# Designing a helical minibinder against an archaeal HIT family protein

The target is an archaeal member of the HIT (histidine triad) protein family. The site is made mostly of loops, with parts of a helix and of strands, and mixes hydrophobic side chains with charged ones. The binder is a helical protein of 94 residues.

Target sequence: MADCIFCKIIKEEIPCAKVYENDEVLAFLDISPVNKGHVLVLPKKHFENIENLPDEILCEIARTIKKLSKAALKAVGADSFNLGLNNGKNAGQLVQHVHFHIMPRFENDGYKLWIGKKYTEGEMEKIAKSIKKNL

Starting binder sequence: GKLSNKEKVEVMEKIAKRYVGKDPSAREFLRRTIEIGRKRYKAFKKSKEYTPENTRKFVRRYLSDIYHLVDYHLARISEKKRKELKKEYERVMQ

Folding the sequences together gives this model.
């Protein structure tokens, strides 16, 4: 709240390069971008993680991402992007105010895909069953 | 030893400038953060809320704004500098 950098930006106590705003959502350029056109999309109300987001705000964020990704790609001459959410400490969440990343991608931009791992025998089916059980 | 409110502001602004270095976006956002804080301070001094207690609160919020901007800038650049910044900030806030 008071010590949250994104709350300070929303209150205009700290400036940002704003690209979109409505009553519930703010979007602005990341100060340390993955690539040019890196946009952050976040709720104006302070929620730490995706599980705390009211569904209606999450839906508005999703609609905003769809619109802004097209605009960001055009602005920087990219044809591809990653949509990201670092949700939790182990996923690299550095600001405890939920925010989505639109990261334009370019050929030979120096980033590598996640390296996949393998399941052991029967593990994939067991995990799938457990996920369904916890819904 | 204890810094005055004016000294805290001067010291923190110098610290922040050093850590943002030559990054043009971080430098510009720092300049604007300082500008916003100074404009708010002028309005605060003219208000009925202008007391020694509220001045300390104002200064602490201003220093916090500067700190969080620079910390955010450093977050994906250097954990070492981020830790050093935090220590310097804590000394200023004493």
């Amino acid at each position: 709240m008071a010590d949250c950098i994104f709350c300070k930006i929303i209150k205009e106590e700290i400036p940002c390069a704003k690209v979109y705003e409505n009553d519930e959502v703010l979007a602005f350029l990341d100060i340390s971008p993955v690539n040019k056109g890196h946009v952050l999309v976040l709720p104006k109300k302070h929620f730490e993680n995706i599980e705390n987001l009211p569904d209606e705000i999450l839906c508005e964020i999703a609609r905003t991402i769809k619109k802004l990704s097209k605009a960001a790609l055009k602005a920087v001459g990219a044809d591809s992007f990653n949509l990201g959410l670092n949700n939790g400490k182990n996923a690299g969440q550095l600001v405890q105010h939920v925010h989505f990343h639109i990261m334009p991608r370019f050929e030979n931009d120096g980033y590598k895909l996640w390296i996949g791992k393998k399941y052991t025998e029967g593990e994939m089916e067991k995990i799938a069953k457990s996920i369904k059980k916890n819904l | 030893g204890k810094l005055s409110n004016k000294e805290k502001v001067e010291v923190m602004e110098k610290i922040a400038k050093r850590y943002v270095g030559k990054d043009p976006s971080a430098r510009e956002f720092l300049r604007r953060t300082i500008e916003i804080g100074r404009k708010r301070y002028k309005a605060f001094k003219k208000s009925k809320e202008y007391t020694p207690e509220n001045t300390r609160k104002f200064v602490r919020r201003y220093l916090s704004d500067i700190y969080h901007l620079v910390d955010y800038h450093l977050a994906r650049i250097s954990e070492k500098k981020r830790k050093e910044l935090k220590k310097e900030y804590e000394r200023v806030m004493q």

All structures and changes in binding described here are computed by a model, and none is measured. Each design is compared with the template, the best design so far, which is initially the starting binder. Mutations are always in the binder.

## 1. Positions 26, 29 and 61

With arginine in place of Ala26, leucine in place of Phe29 and serine in place of Arg61, predicted binding is reduced. On the binder's second helix, Arg26 gains a hydrogen bond to target Ser32, but Leu29 keeps only target Pro15 and Ile31, losing Cys16 and Ala17. On the third helix, Ser61 gives up the salt bridge to target Glu13. These losses may outweigh the gain.

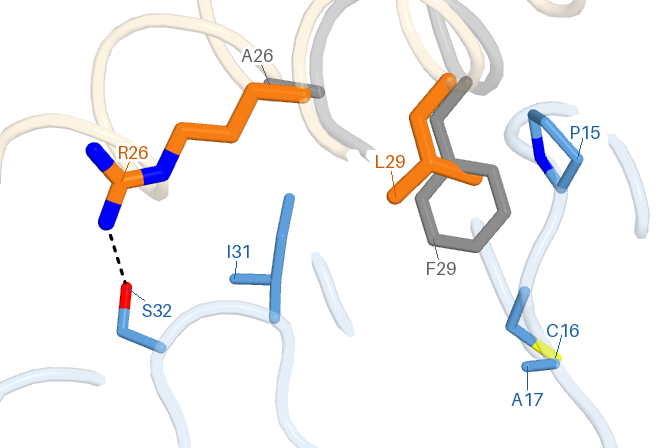
Leucine in place of Phe29 and arginine in place of Ala26 near target Pro15, Ile31 and Ser32, with old side chains gray, new ones orange and target residues blue. Dashes in these pictures mark polar contacts in a single prediction; the text counts only contacts that most of the models share.

## 2. Positions 29 and 61

Glutamate in place of both Phe29 and Arg61 reduces predicted binding sharply. The model cannot place this binder reliably. Plausibly, one carboxylate is ill suited to the hydrophobic patch around target Pro15, while the other repels target Glu13.

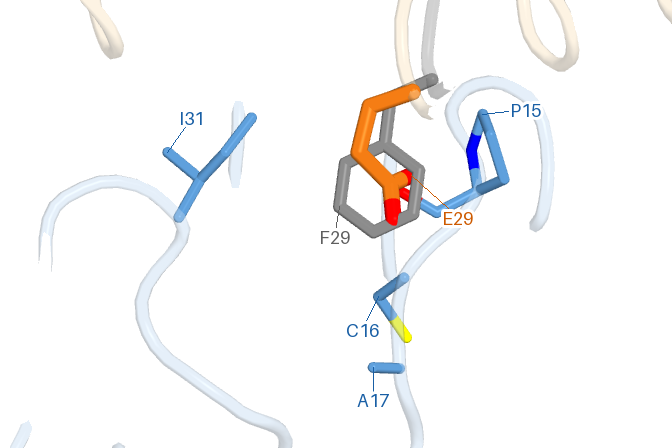
Glutamate in place of Phe29, with target Pro15, Cys16, Ala17 and Ile31.

## 3. Positions 29 and 32

Alanine in place of Phe29 and aspartate in place of Arg32 leave predicted binding greatly reduced, with no dependable structure for the complex. Both original side chains rest against target Pro15, so shortening them probably uncovers it.

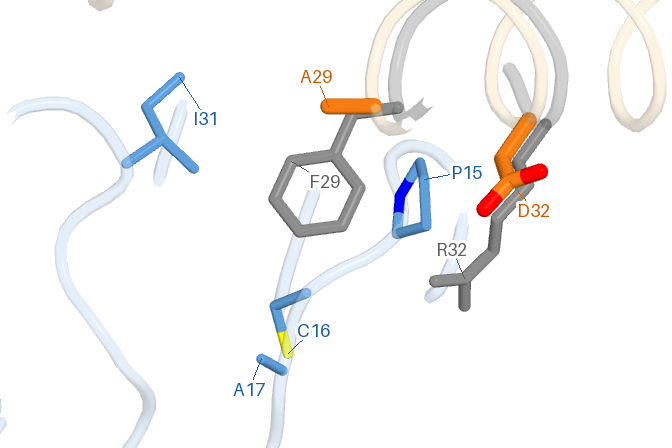
Alanine in place of Phe29 and aspartate in place of Arg32, with target Pro15, Cys16, Ala17 and Ile31.

## 4. Positions 40, 68 and 76

This design has serine in place of Arg40, tyrosine in place of His68 and leucine in place of Arg76. Predicted binding falls steeply, and the binder's position becomes uncertain. The original residues hydrogen-bond to the target backbone at Glu12, Asp3 and Ser32, respectively, and Arg76, in a loop, also pairs with target Asp30. Disturbing so many polar anchors may be too costly.

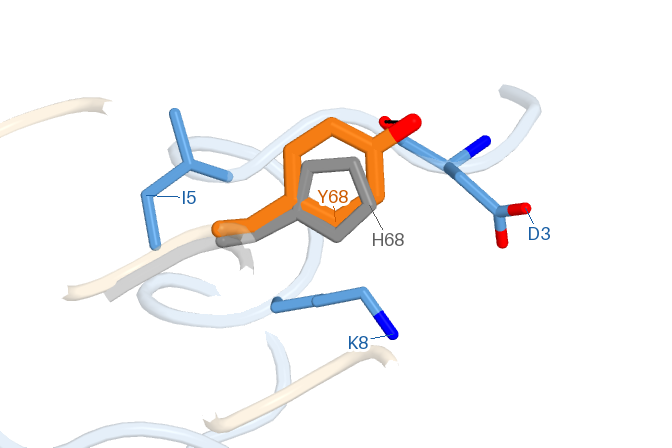
Tyrosine in place of His68, with target Asp3, Ile5 and Lys8.

## 5. Positions 69 and 73

With phenylalanine in place of Leu69 and tyrosine in place of His73, predicted binding is improved. Both lie on the third helix. Phe69 still meets target Ile14, while Tyr73 keeps the backbone hydrogen bond to target Ser32 and adds contact with Ile31. Binder Ile36 also reaches target Pro15. Fuller hydrophobic coverage is a likely reason, and this design becomes the template.

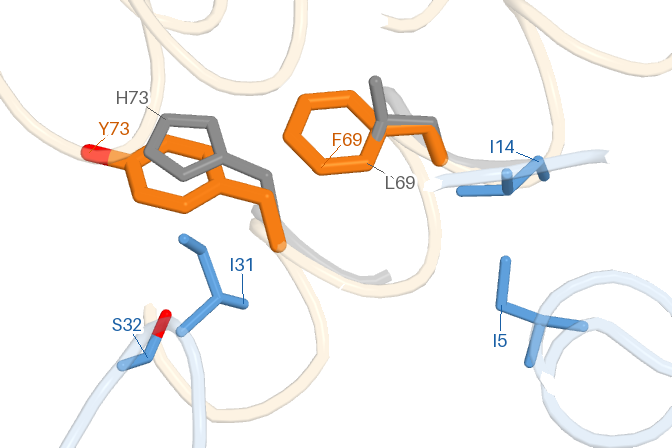
Phenylalanine in place of Leu69 and tyrosine in place of His73, with target Ile14, Ile31 and Ser32.

## 6. Positions 32 and 72

Valine in place of Arg32 and tryptophan in place of Tyr72 strongly reduce predicted binding. Trp72, on the third helix, retains tyrosine's partners, target Ile5, Phe6 and Ile31, and adds Ile9 and Phe28. Val32 still touches target Pro15, although binder Ile36 no longer does. The contacts hardly explain so large a drop.

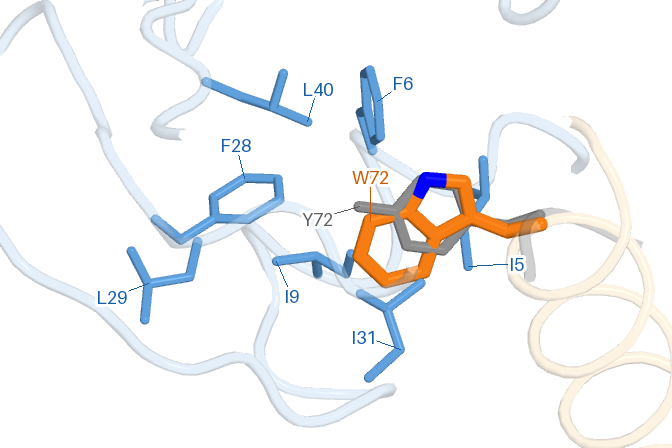
Tryptophan in place of Tyr72, with target Ile5, Phe6, Ile9, Phe28 and Ile31.

## 7. Positions 25, 26 and 65

Given asparagine in place of Ser25, methionine in place of Ala26 and glutamate in place of Asp65, predicted binding is much reduced. No reliable complex emerges. Ser25 and Ala26 only graze target Ile31, whereas Asp65 pairs with target Lys8 close to Glu13. A longer acid might worsen repulsion from Glu13, or the other two mutations might crowd the interface.

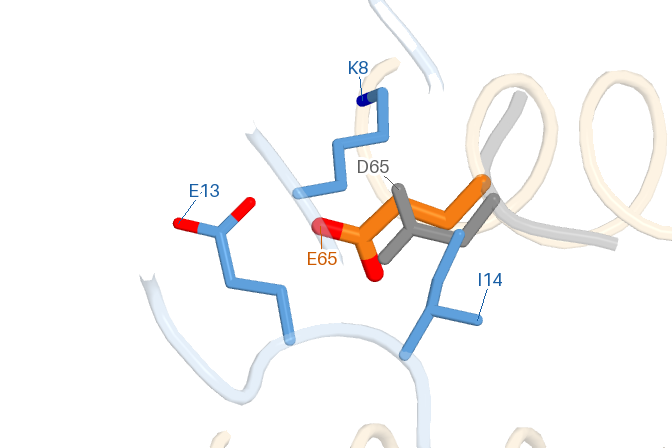
Glutamate in place of Asp65, with target Lys8, Glu13 and Ile14.

## 8. Positions 69, 72 and 82

Leucine in place of Phe69, histidine in place of Tyr72 and histidine in place of Arg82 together reduce predicted binding. Leu69 keeps target Ile14, but the smaller, more polar ring at 72 loses Ile31. On the fourth helix, His82 loses a faint contact with target Leu94, from which binder Ala75 also withdraws. Thinner hydrophobic packing may be responsible.

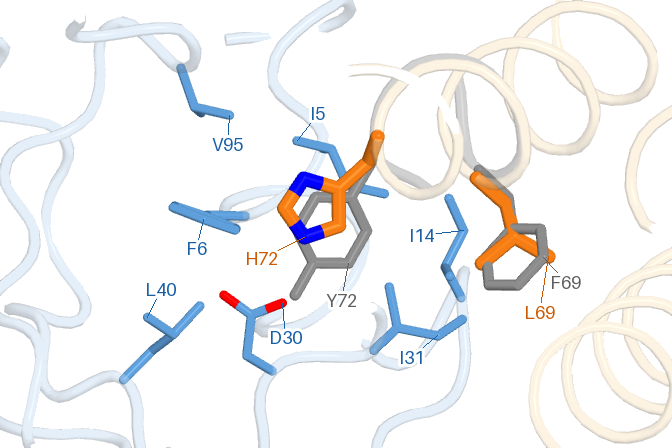
Histidine in place of Tyr72 and leucine in place of Phe69, with target Ile5, Phe6, Ile14 and Ile31.

## 9. Positions 29, 33 and 36

The second helix receives tyrosine in place of Phe29, aspartate in place of Thr33 and valine in place of Ile36. Predicted binding is heavily reduced. Tyr29 preserves phenylalanine's contacts, but Asp33 sets a charge against target Pro15, and the shorter Val36 only brushes it. This hydrophobic patch may tolerate the added polarity poorly.

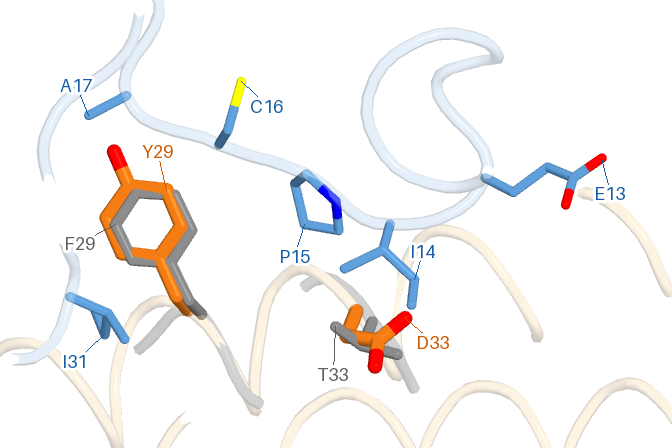
Tyrosine in place of Phe29 and aspartate in place of Thr33, with target Ile14, Pro15, Cys16 and Ile31.

## 10. Positions 26 and 72

With valine in place of Ala26 and phenylalanine in place of Tyr72, predicted binding declines. Val26 settles against target Ile31, and Phe72 adds target Leu40 and Val95, while binder Tyr73 loses Ile31. The contacts offer no clear explanation.

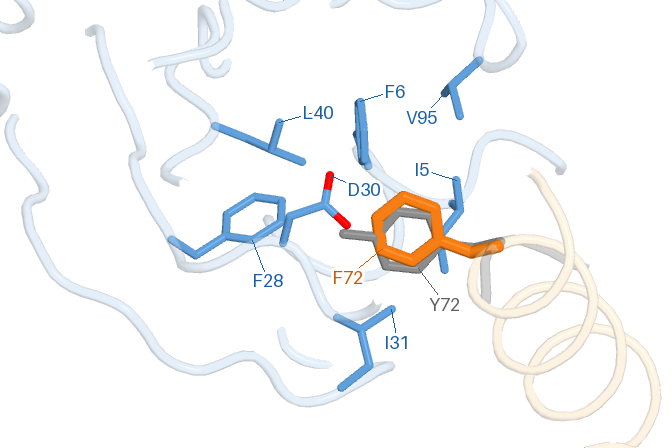
Phenylalanine in place of Tyr72, with target Ile5, Phe6, Ile31, Leu40 and Val95.

## 11. Positions 72 and 75

Arginine in place of Tyr72 and histidine in place of Ala75 lower predicted binding. Arg72 touches the same hydrophobic residues as tyrosine, probably a poor setting for a charge. His75, at the end of the third helix, stays against target Leu94, while binder His68 loses hold of target Asp3.

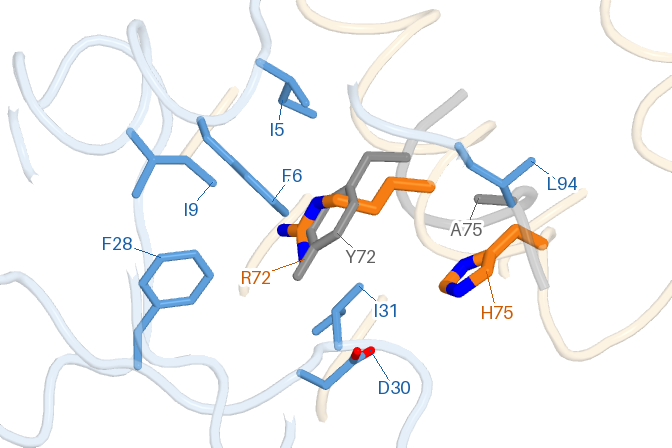
Arginine in place of Tyr72 and histidine in place of Ala75, with target Ile5, Phe6, Ile31 and Leu94.

## 12. Positions 32 and 69

For isoleucine in place of Arg32 and methionine in place of Phe69, predicted binding is reduced. The new side chains keep their respective partners, target Pro15 and Ile14. However, binder Phe29 loses target Ala17 and binder Ile36 loses Pro15, suggesting a looser fit of the second helix.

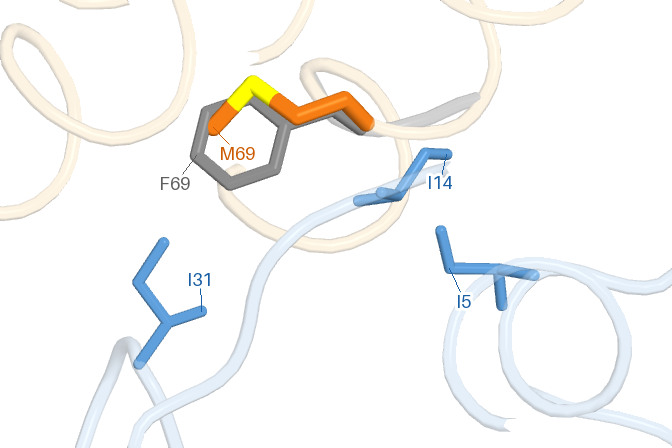
Methionine in place of Phe69, with target Ile5, Ile14 and Ile31.

## 13. Positions 10, 32 and 65

Lysine in place of Glu10, glutamine in place of Arg32 and asparagine in place of Asp65 improve predicted binding. Asp65 attracts target Lys8 but sits near the like charge of Glu13; neutral Asn65 hydrogen-bonds to both, which plausibly helps. Binder Ser64 also bonds to Lys8. Gln32 stays on target Pro15, and Lys10, on the first helix, makes no lasting contact. All three mutations pass into the template.

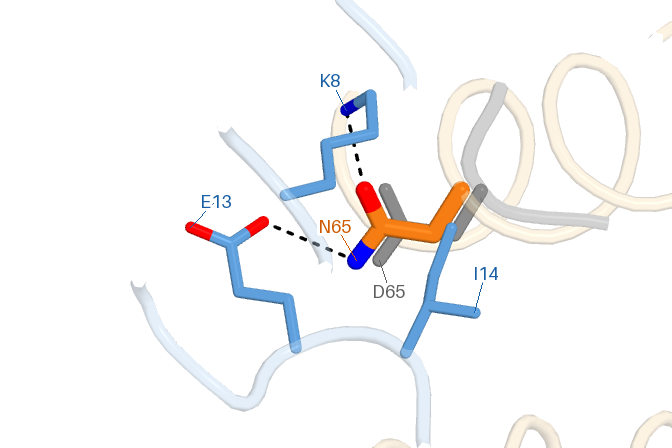
Asparagine in place of Asp65, with target Lys8, Glu13 and Ile14.

## 14. Positions 29 and 32

With tryptophan in place of Phe29 and arginine in place of Gln32, predicted binding is essentially unchanged. Both retain their predecessors' contacts, so the patch around target Pro15 appears to accept a larger ring. The template keeps Phe29 and Gln32.

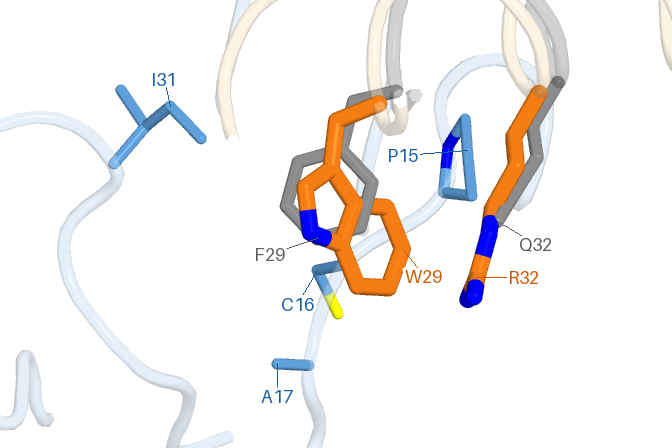
Tryptophan in place of Phe29 and arginine in place of Gln32, with target Pro15, Cys16, Ala17 and Ile31.

## 15. Positions 29, 32 and 61

Tryptophan in place of Phe29, serine in place of Gln32 and tyrosine in place of Arg61 greatly reduce predicted binding. Tyr61 trades the salt bridge to target Glu13 for a hydrogen bond. Binder Arg40 now pairs with Glu13, but Arg40, Ser64 and Asn65 each lose a hydrogen bond. Since design 14 tolerates Trp29, suspicion falls on this disturbed polar network or the short serine at 32.

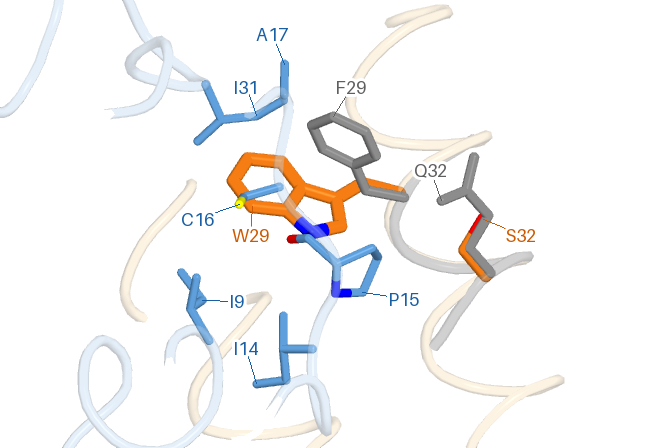
Tryptophan in place of Phe29 and serine in place of Gln32, with target Ile14, Pro15, Cys16 and Ile31.

## 16. Positions 29, 33 and 75

With leucine in place of each of Phe29, Thr33 and Ala75, predicted binding is improved. Leu29 gives up target Ala17, but Leu33 lies against Ile14 and Pro15, which threonine only skims. Leu75 offers target Leu94 a larger nonpolar partner. Binder Ile36 and Phe69 gain target Pro15 and Ile31, respectively. Leu29 also occurs in design 1, so its worth may depend on its neighbors. This design is the new template.

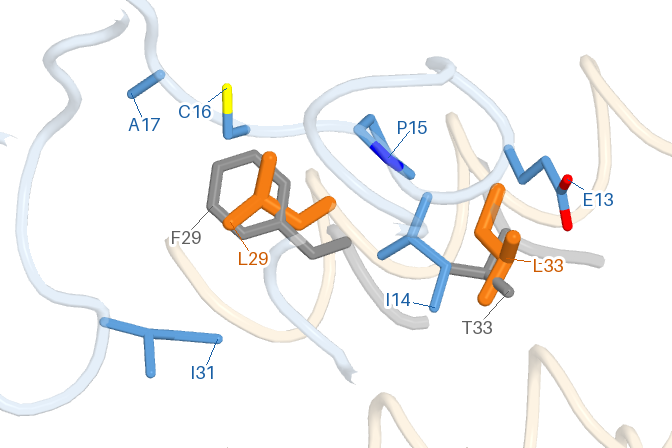
Leucine in place of Phe29 and Thr33, with target Ile14, Pro15, Cys16 and Ile31.

## 17. Positions 68 and 77

Aspartate in place of His68 and lysine in place of Ile77 raise predicted binding. His68 merely touches target Asp3 and Lys8 in the template, whereas Asp68 forms a salt bridge with Lys8. Binder Arg61 gains a bridge to Asp3, and Ser64 bonds to Lys8 again. Lys77, in a loop, remains marginal beside target Ser32, so better charge pairing is the likelier explanation. Both mutations are kept.

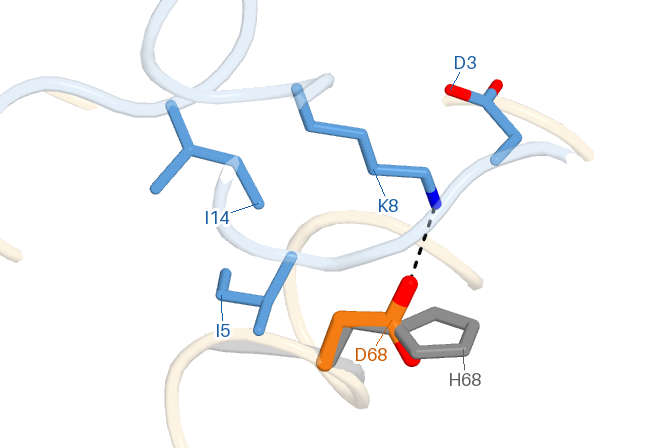
Aspartate in place of His68, with target Asp3, Ile5, Lys8 and Ile14.

## What the predictions favor

Design 17, which accumulates the mutations of designs 5, 13 and 16, is the best overall. Its interface is modelled confidently, and its predicted binding is greatly improved over the start.

Final binder sequence: GKLSNKEKVKVMEKIAKRYVGKDPSARELLRQLIEIGRKRYKAFKKSKEYTPENTRKFVRRYLSNIYDFVDYYLLRKSEKKRKELKKEYERVMQ

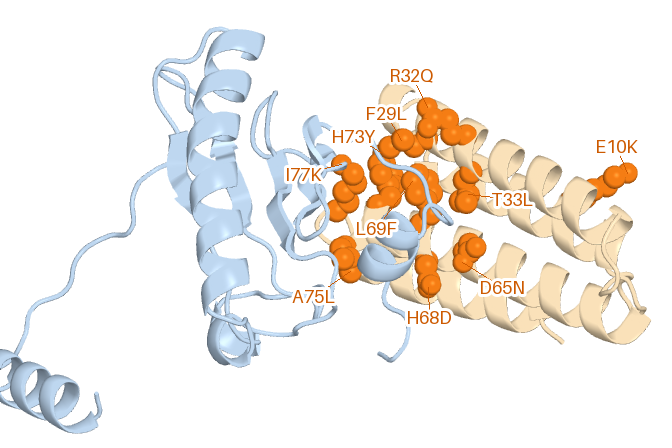
The whole final complex, with the target pale blue, the binder pale orange and side chains that differ from the start as orange spheres.

Because mutations come in groups, preferences at single positions are inferences. The predictions favor hydrophobic cover for target Ile14, Pro15 and Ile31, supplied by binder Leu29, Leu33, Ile36, Phe69 and Tyr73, with glutamine or arginine at 32. Leu75 covers target Leu94. Tyr72 suits target Ile5, Phe6 and Ile31: every design replacing it fares worse, even with added contacts.

Around this core, the predictions favor matched polar groups. Binder Asp68 and Ser64 engage target Lys8, and neutral Asn65 links Lys8 and Glu13. Binder Arg61 pairs with target Asp3 and Glu13, Arg76 pairs with Asp30, and Arg40 bonds to the Glu12 backbone.

The predictions argue against removing those arginines, placing charges at 29, 33 or 72, shrinking 29 to alanine, and using short or beta-branched side chains at 32.